Tuning a minibinder against a sigma factor

The target is an RNA polymerase sigma-70 factor of the ECF subfamily, from Sedimentibacter: MGNNEYFCKVYTIAFRLTGEERIASQMSVLAIENIAPKMNTGDIPSIVLKDTAMEIMKIFLSEPDFQTFYFNKTSNDTVSQNLMLQKAVLSLEPINRAAIVWRDMLGFKIDDLAVAAKCSKQTLYCELNNARNHLRTKLFECSEKEII

The starting design is a 72-residue minibinder: SSIFSMRGMDKQRRKEKAELEEELAELKEKLAKTDSPKERKKLKKQIYEVQQMIIQVEQGGADNKEFVNGLQ

A model of the two together, with the target as the first chain:
Amino acid sequence: MGNNEYFCKVYTIAFRLTGEERIASQMSVLAIENIAPKMNTGDIPSIVLKDTAMEIMKIFLSEPDFQTFYFNKTSNDTVSQNLMLQKAVLSLEPINRAAIVWRDMLGFKIDDLAVAAKCSKQTLYCELNNARNHLRTKLFECSEKEII
Amino acid sequence: SSIFSMRGMDKQRRKEKAELEEELAELKEKLAKTDSPKERKKLKKQIYEVQQMIIQVEQGGADNKEFVNGLQ
């Protein structure tokens, strides 16, 4: 994985959590800076990305200034339920938001998030379930509006 | 395929269940090979904890009955 691809992926994670370009950039830089002293020559790129994502989760869950709630009133985009679902993620409580981004966006195992969040796997499976149910409700509401 | 979708969330949930069921099978296999009462008790506790997590994941999938009751 090249450096440009790495930075883009780190930023994308941060943007999914925060919904704002400036805050996402600040969180990305902080995470990369925190990880950089721990990196060694020959590190595997996929491990570096996961370690950085774990650091992002630690920062996001511990720093209230990054835990922005976003209400987007723009519904004129024809692209879809996927965009509306992504915006609905920003309405979730921080732990629910972290869980669904970690698992449903990134595909990483809950075990690793439990380490970063310093809570049990059982708690995270519960929070993930709650997050998915919330998003299903939002998607159902959007589908009803599109039908009329 | 995309970042978020109903199909994607269901796919990840089913993958989670499969991962936990594999862990459960490994623990049960280890229990079958373990004679020490102390170690067997520890394994049985671990098995119980994994079973509880599977229940949580399944509850996230109790989906179609409520959606089908009506227009769907």

The site is mostly helical. Target residues L85, V89, I100 and M105 form a nonpolar patch that receives F4 from the binder's opening loop. Target Y125 lies against both binder helices, while target R103, K121, R132 and R136 pair with acidic side chains on the first. All structures and outcomes here are computed rather than measured, so each ranking is only a prediction of binding.

Each variant is compared with the template, the best design so far. The first is S2→Q, at a loop serine that grazes target N82. Its rank is essentially unchanged, and the template stays. Q2 hydrogen bonds to the backbone of target D104 while binder F4 loses target V101, with no evident net benefit.

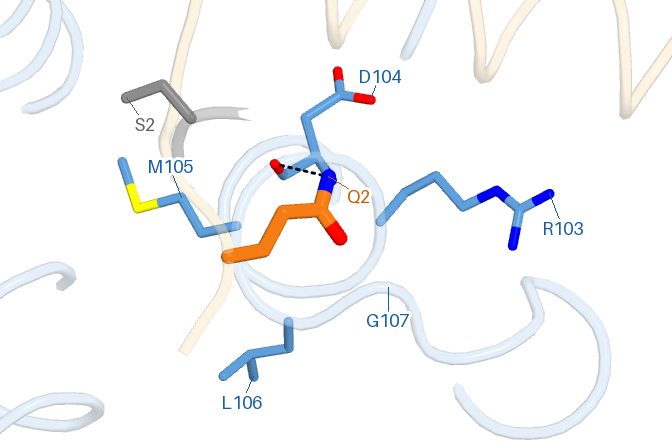
S2→Q near target R103, D104 and M105, with the old binder laid onto the new pose, the old side chain gray, the new orange and target residues blue. Dashes in these pictures mark polar contacts in a single prediction; the text follows the consensus of the predictions, so the two can differ.

D63→K reverses a charge on the second helix, where the aspartate has no lasting target contact. This variant far outperforms the start in silico and becomes the template. K63 only brushes target N133, but binder L71 now meets target F140, and target R136 loses both its salt bridge to binder D10 and its unfavorable proximity to binder R13. The gain may come from this wider rearrangement, since the lysine's own contact explains little.

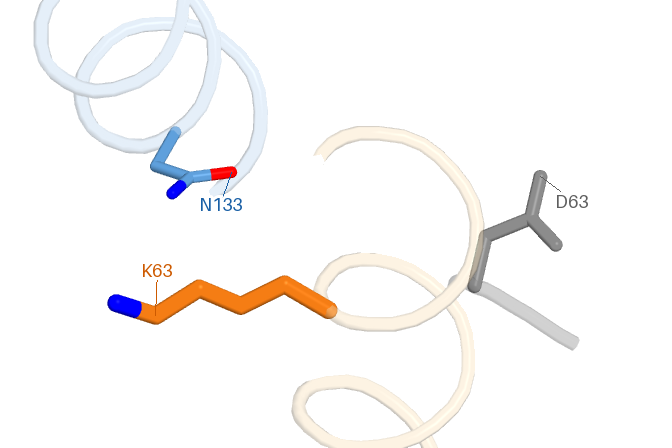
D63→K beside target N133, with the old binder laid onto the new pose.

E16→D shortens a first-helix side chain that forms salt bridges with target R103 and R132 and rests against R103 and Y125. The two designs rank about equally, so E16 remains. Aspartate preserves both bridges and the tyrosine contact, which apparently suffices in this template.

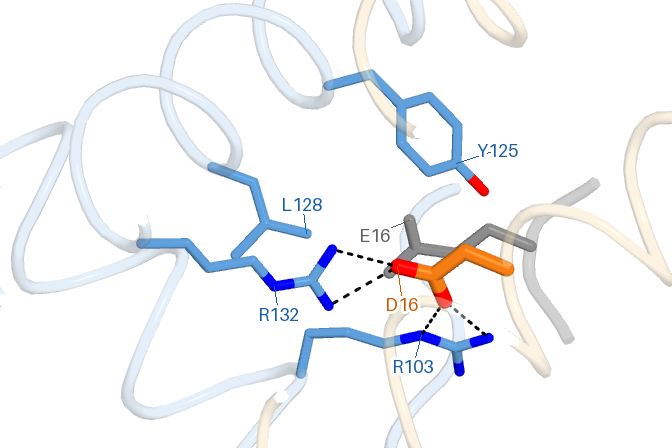
E16→D among target R103, Y125, L128 and R132.

One turn along, L20→S replaces a leucine lying against target Y125. The variant ranks far lower and is dropped. No reliable binding pose is predicted, suggesting that the aromatic ring needs nonpolar cover that a small, polar serine cannot give.

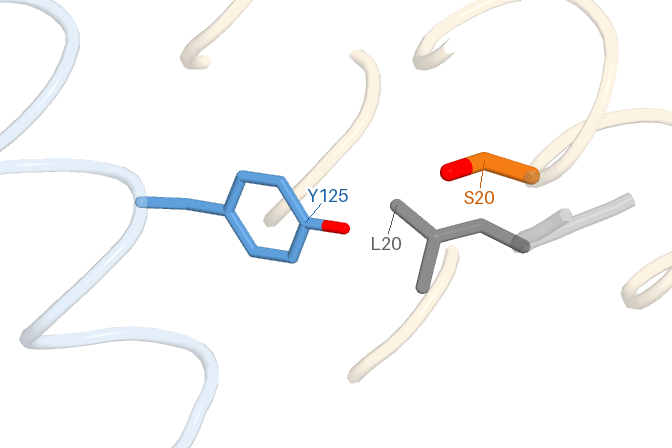
L20→S beside target Y125.

F4→L + R13→Y alters the phenylalanine in the target's nonpolar patch and a first-helix arginine that skims target R132. The pair underperforms in silico and is set aside. Y13 settles against R132, but L4 makes only glancing contact with the patch. Poorer filling by leucine is a plausible cause, although this variant does not separate the substitutions.

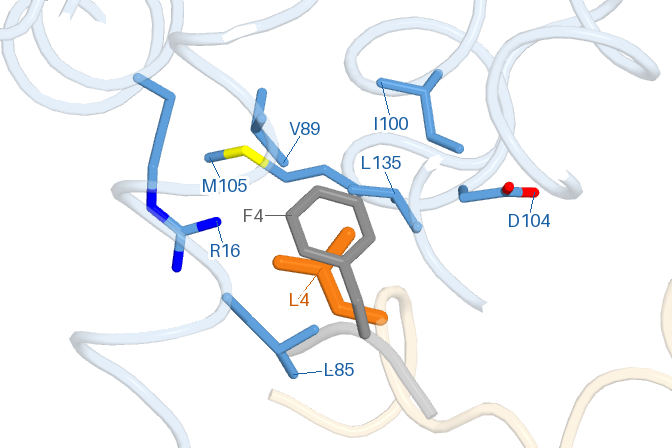
F4→L among target L85, V89, I100, D104 and M105.

M9→F + V68→L changes a first-helix methionine touching target R132 and L135, and a second-helix valine just reaching target F140. This variant ranks higher, and both substitutions enter the template. F9 retains the methionine's partners and adds target I100 and D104, whereas L68 has no steady partner. The ring probably fills the site more fully, but neither substitution is tested alone.

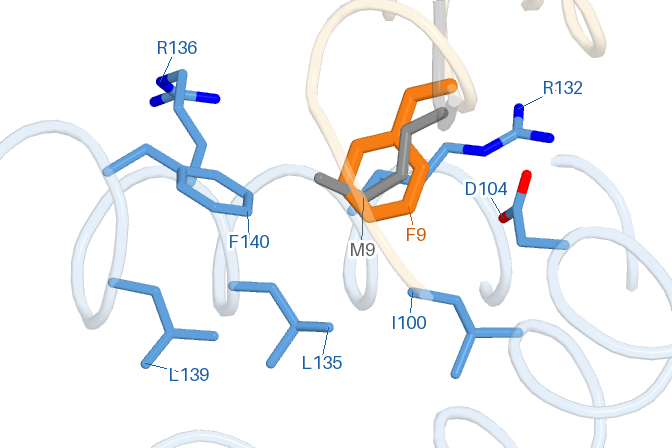
M9→F among target I100, D104, R132 and L135.

E16→D returns on the new template, where the glutamate still bridges target R103 and R132. This time it ranks lower, and E16 is kept. Both salt bridges survive, but binder F9 loses target I100 and D104. The shorter side chain may shift the helix enough to unseat the ring, so a substitution's effect can depend on its neighbors.

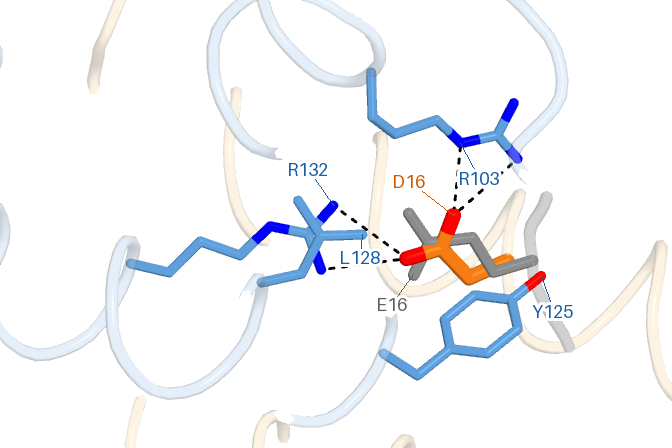
E16→D in the F9 template, with target R103, Y125, L128 and R132.

Q51→K adds a charge at a second-helix position with no persistent target contact. The ranking hardly moves, and the template stands. Lysine finds no partner either, which probably accounts for the indifference.

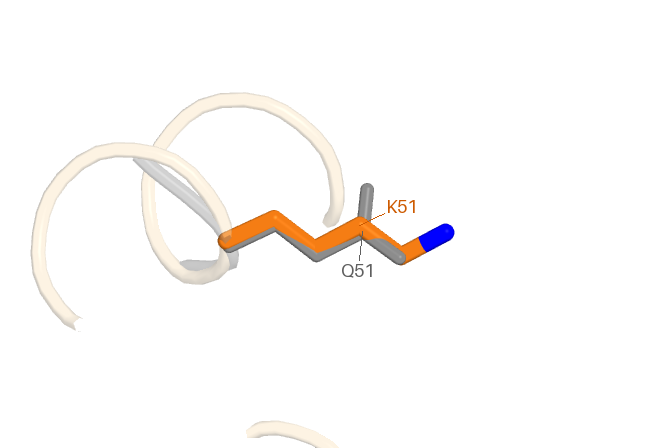
Q51→K, with no target residue near enough to draw.

K15→W + K63→Y exchanges two lysines for aromatics: K15, on the first helix, lightly touches target R103, and K63 now leans on target R136. The result falls far below the template and is discarded. With no dependable predicted pose, the cause is unclear; added bulk or lost charge at either position could be responsible.

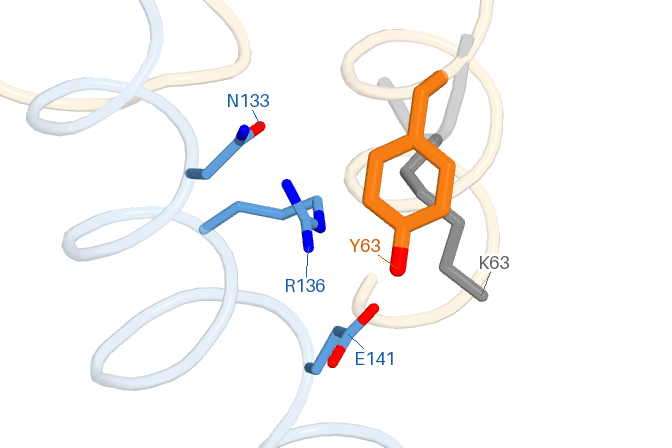
K63→Y laid onto the earlier design's pose, near target N133, R136 and E141.

E19→V + Q56→R involves both helices. E19 pairs with target R103 and touches K109, while Q56 lies against target Y125 and C126 and has a backbone hydrogen bond with N129. This variant underperforms badly in silico and is not retained. No convincing complex emerges. Removing an acid and adding an arginine may both suit this basic surface poorly, though their shares are unknown.

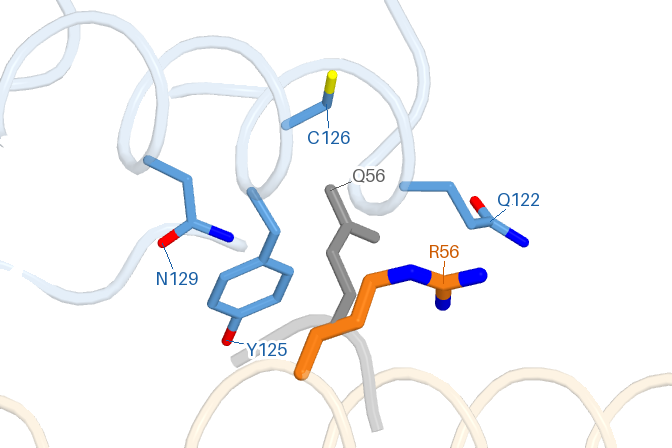
Q56→R laid onto the earlier design's pose, near target Q122, Y125, C126 and N129.

R13→Y now appears alone, replacing an arginine that sits against the like-charged target R132. It outperforms the template in silico and is carried forward. Y13 keeps that packing and hydrogen bonds to target N129, while binder N64 and F67 engage target R136. Relief of repulsion and the new contacts probably both help. The result also casts suspicion on F4→L in the earlier pair, though the template has since changed.

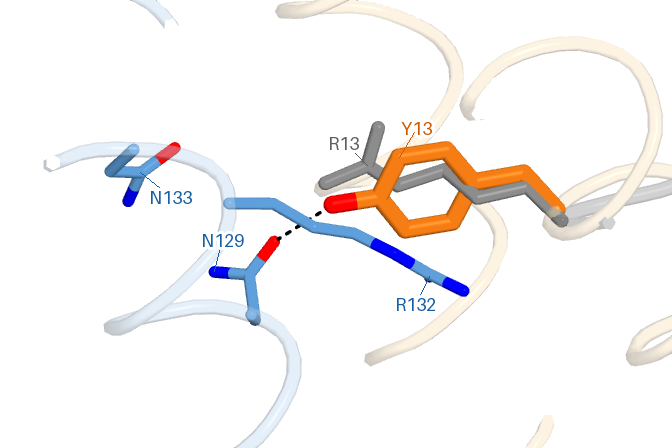
R13→Y beside target N129, R132 and N133.

M6→L + K63→Q replaces a first-helix methionine touching target R136 and L139, and a lysine now only grazing target N133 and R136. The variant ranks about level, leaving the template in place. L6 holds R136 but not L139, and Q63 is as peripheral as the lysine, suggesting some latitude at these positions.

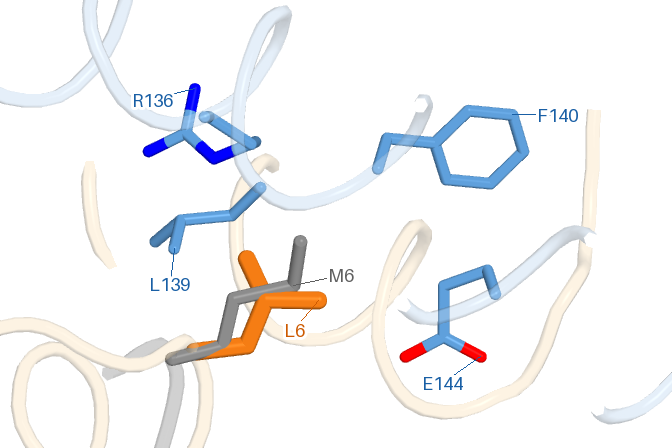
M6→L near target R136, L139, F140 and E144.

Y13→D puts an acid in place of the tyrosine that contacts target N129 and R132. It ranks far lower, so Y13 stays. Although a salt bridge to R132 might seem attractive, no trustworthy pose is predicted. The tyrosine's reach and packing seem to matter more here than opposite charge.

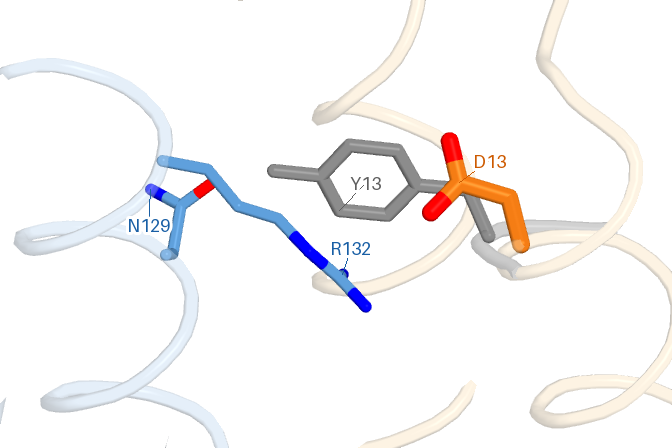
Y13→D laid onto the earlier design's pose, beside target N129 and R132.

Q56→T shortens the side chain resting on target Y125 and C126. There is little change in rank, and it is not adopted. T56 keeps both contacts and adds a hydrogen bond to target Q122 and a backbone one with N129. Binder F9 loses target L135, perhaps offsetting these gains.

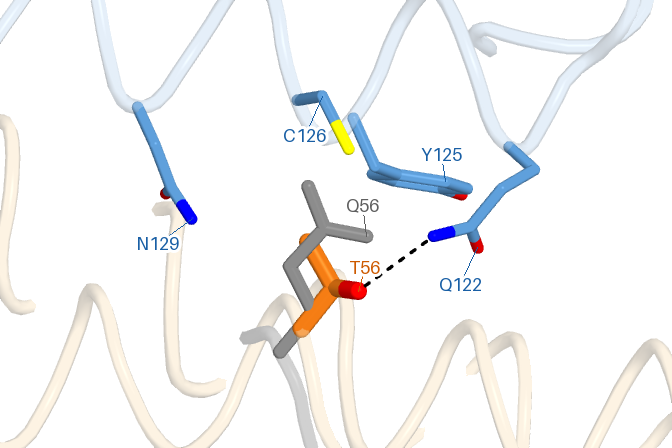
Q56→T among target Q122, Y125, C126 and N129.

Q56→E gives that same neighbor of target Y125 and C126 a negative charge with little change in shape. Variant and template rank alike, and Q56 remains. Glutamate preserves the packing and hydrogen bonds to target N129, while binder F9 again loses target L135. Extra hydrogen bonds need not improve a prediction.

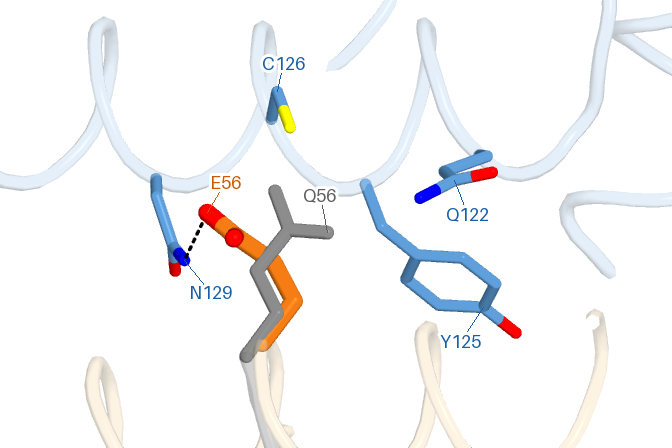
Q56→E among target Q122, Y125, C126 and N129.

E19→M + F67→W changes the glutamate contacting target R103 and K109, and a second-helix phenylalanine lying on target R136. The combination underperforms in silico and is left behind. W67 keeps R136 and reaches target F140, while M19 retains K109 but cannot form the salt bridge. Losing that bridge is a likely cause, consistent with the earlier E19→V pair, although neither variant isolates it.

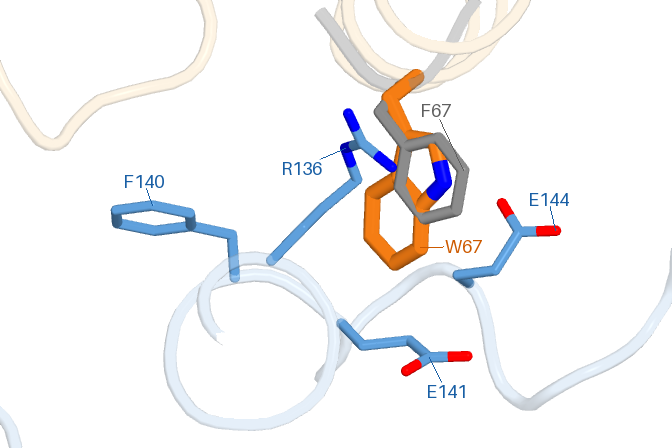
F67→W near target R136, F140, E141 and E144.

The best design carries M9→F + R13→Y + D63→K + V68→L and ranks far higher than the start, with a confidently predicted interface: SSIFSMRGFDKQYRKEKAELEEELAELKEKLAKTDSPKERKKLKKQIYEVQQMIIQVEQGGAKNKEFLNGLQ

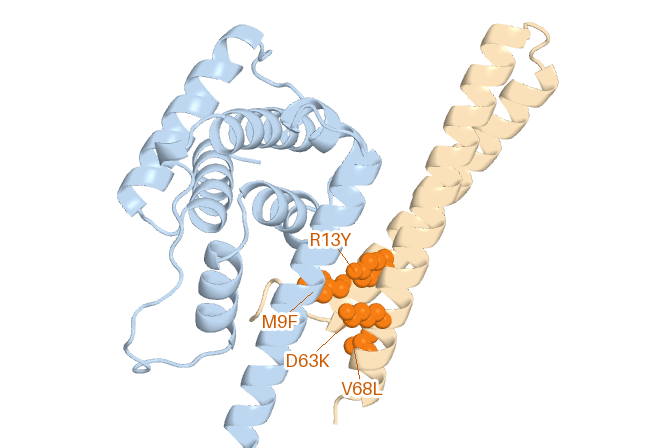
The final complex, with the target pale blue, the binder pale orange and side chains that differ from the start as orange spheres.

Against this target, the predictions favor aromatic packing supported by well-placed acids. Binder F4 and F9 cover the nonpolar surface around target I100 and L135, and binder Y13 combines packing on target R132 with a hydrogen bond to N129. Binder L20, M53 and V57 supply hydrophobic cover for target Y125. Glutamates at binder positions 16 and 19 pair with target R103, with E16 also reaching R132, while binder N64 and F67 engage target R136.

At binder position 63, lysine is strongly favored over aspartate, although glutamine serves about equally alongside M6→L. Position 51 tolerates lysine, and position 56 accepts threonine or glutamate. The predictions argue against serine at 20, aspartate at 13 and shortening E16 once F9 and L68 are present. On the less certain evidence of paired substitutions, they also discourage shrinking F4, removing the charge at 19, placing arginine at 56 and making both 15 and 63 aromatic.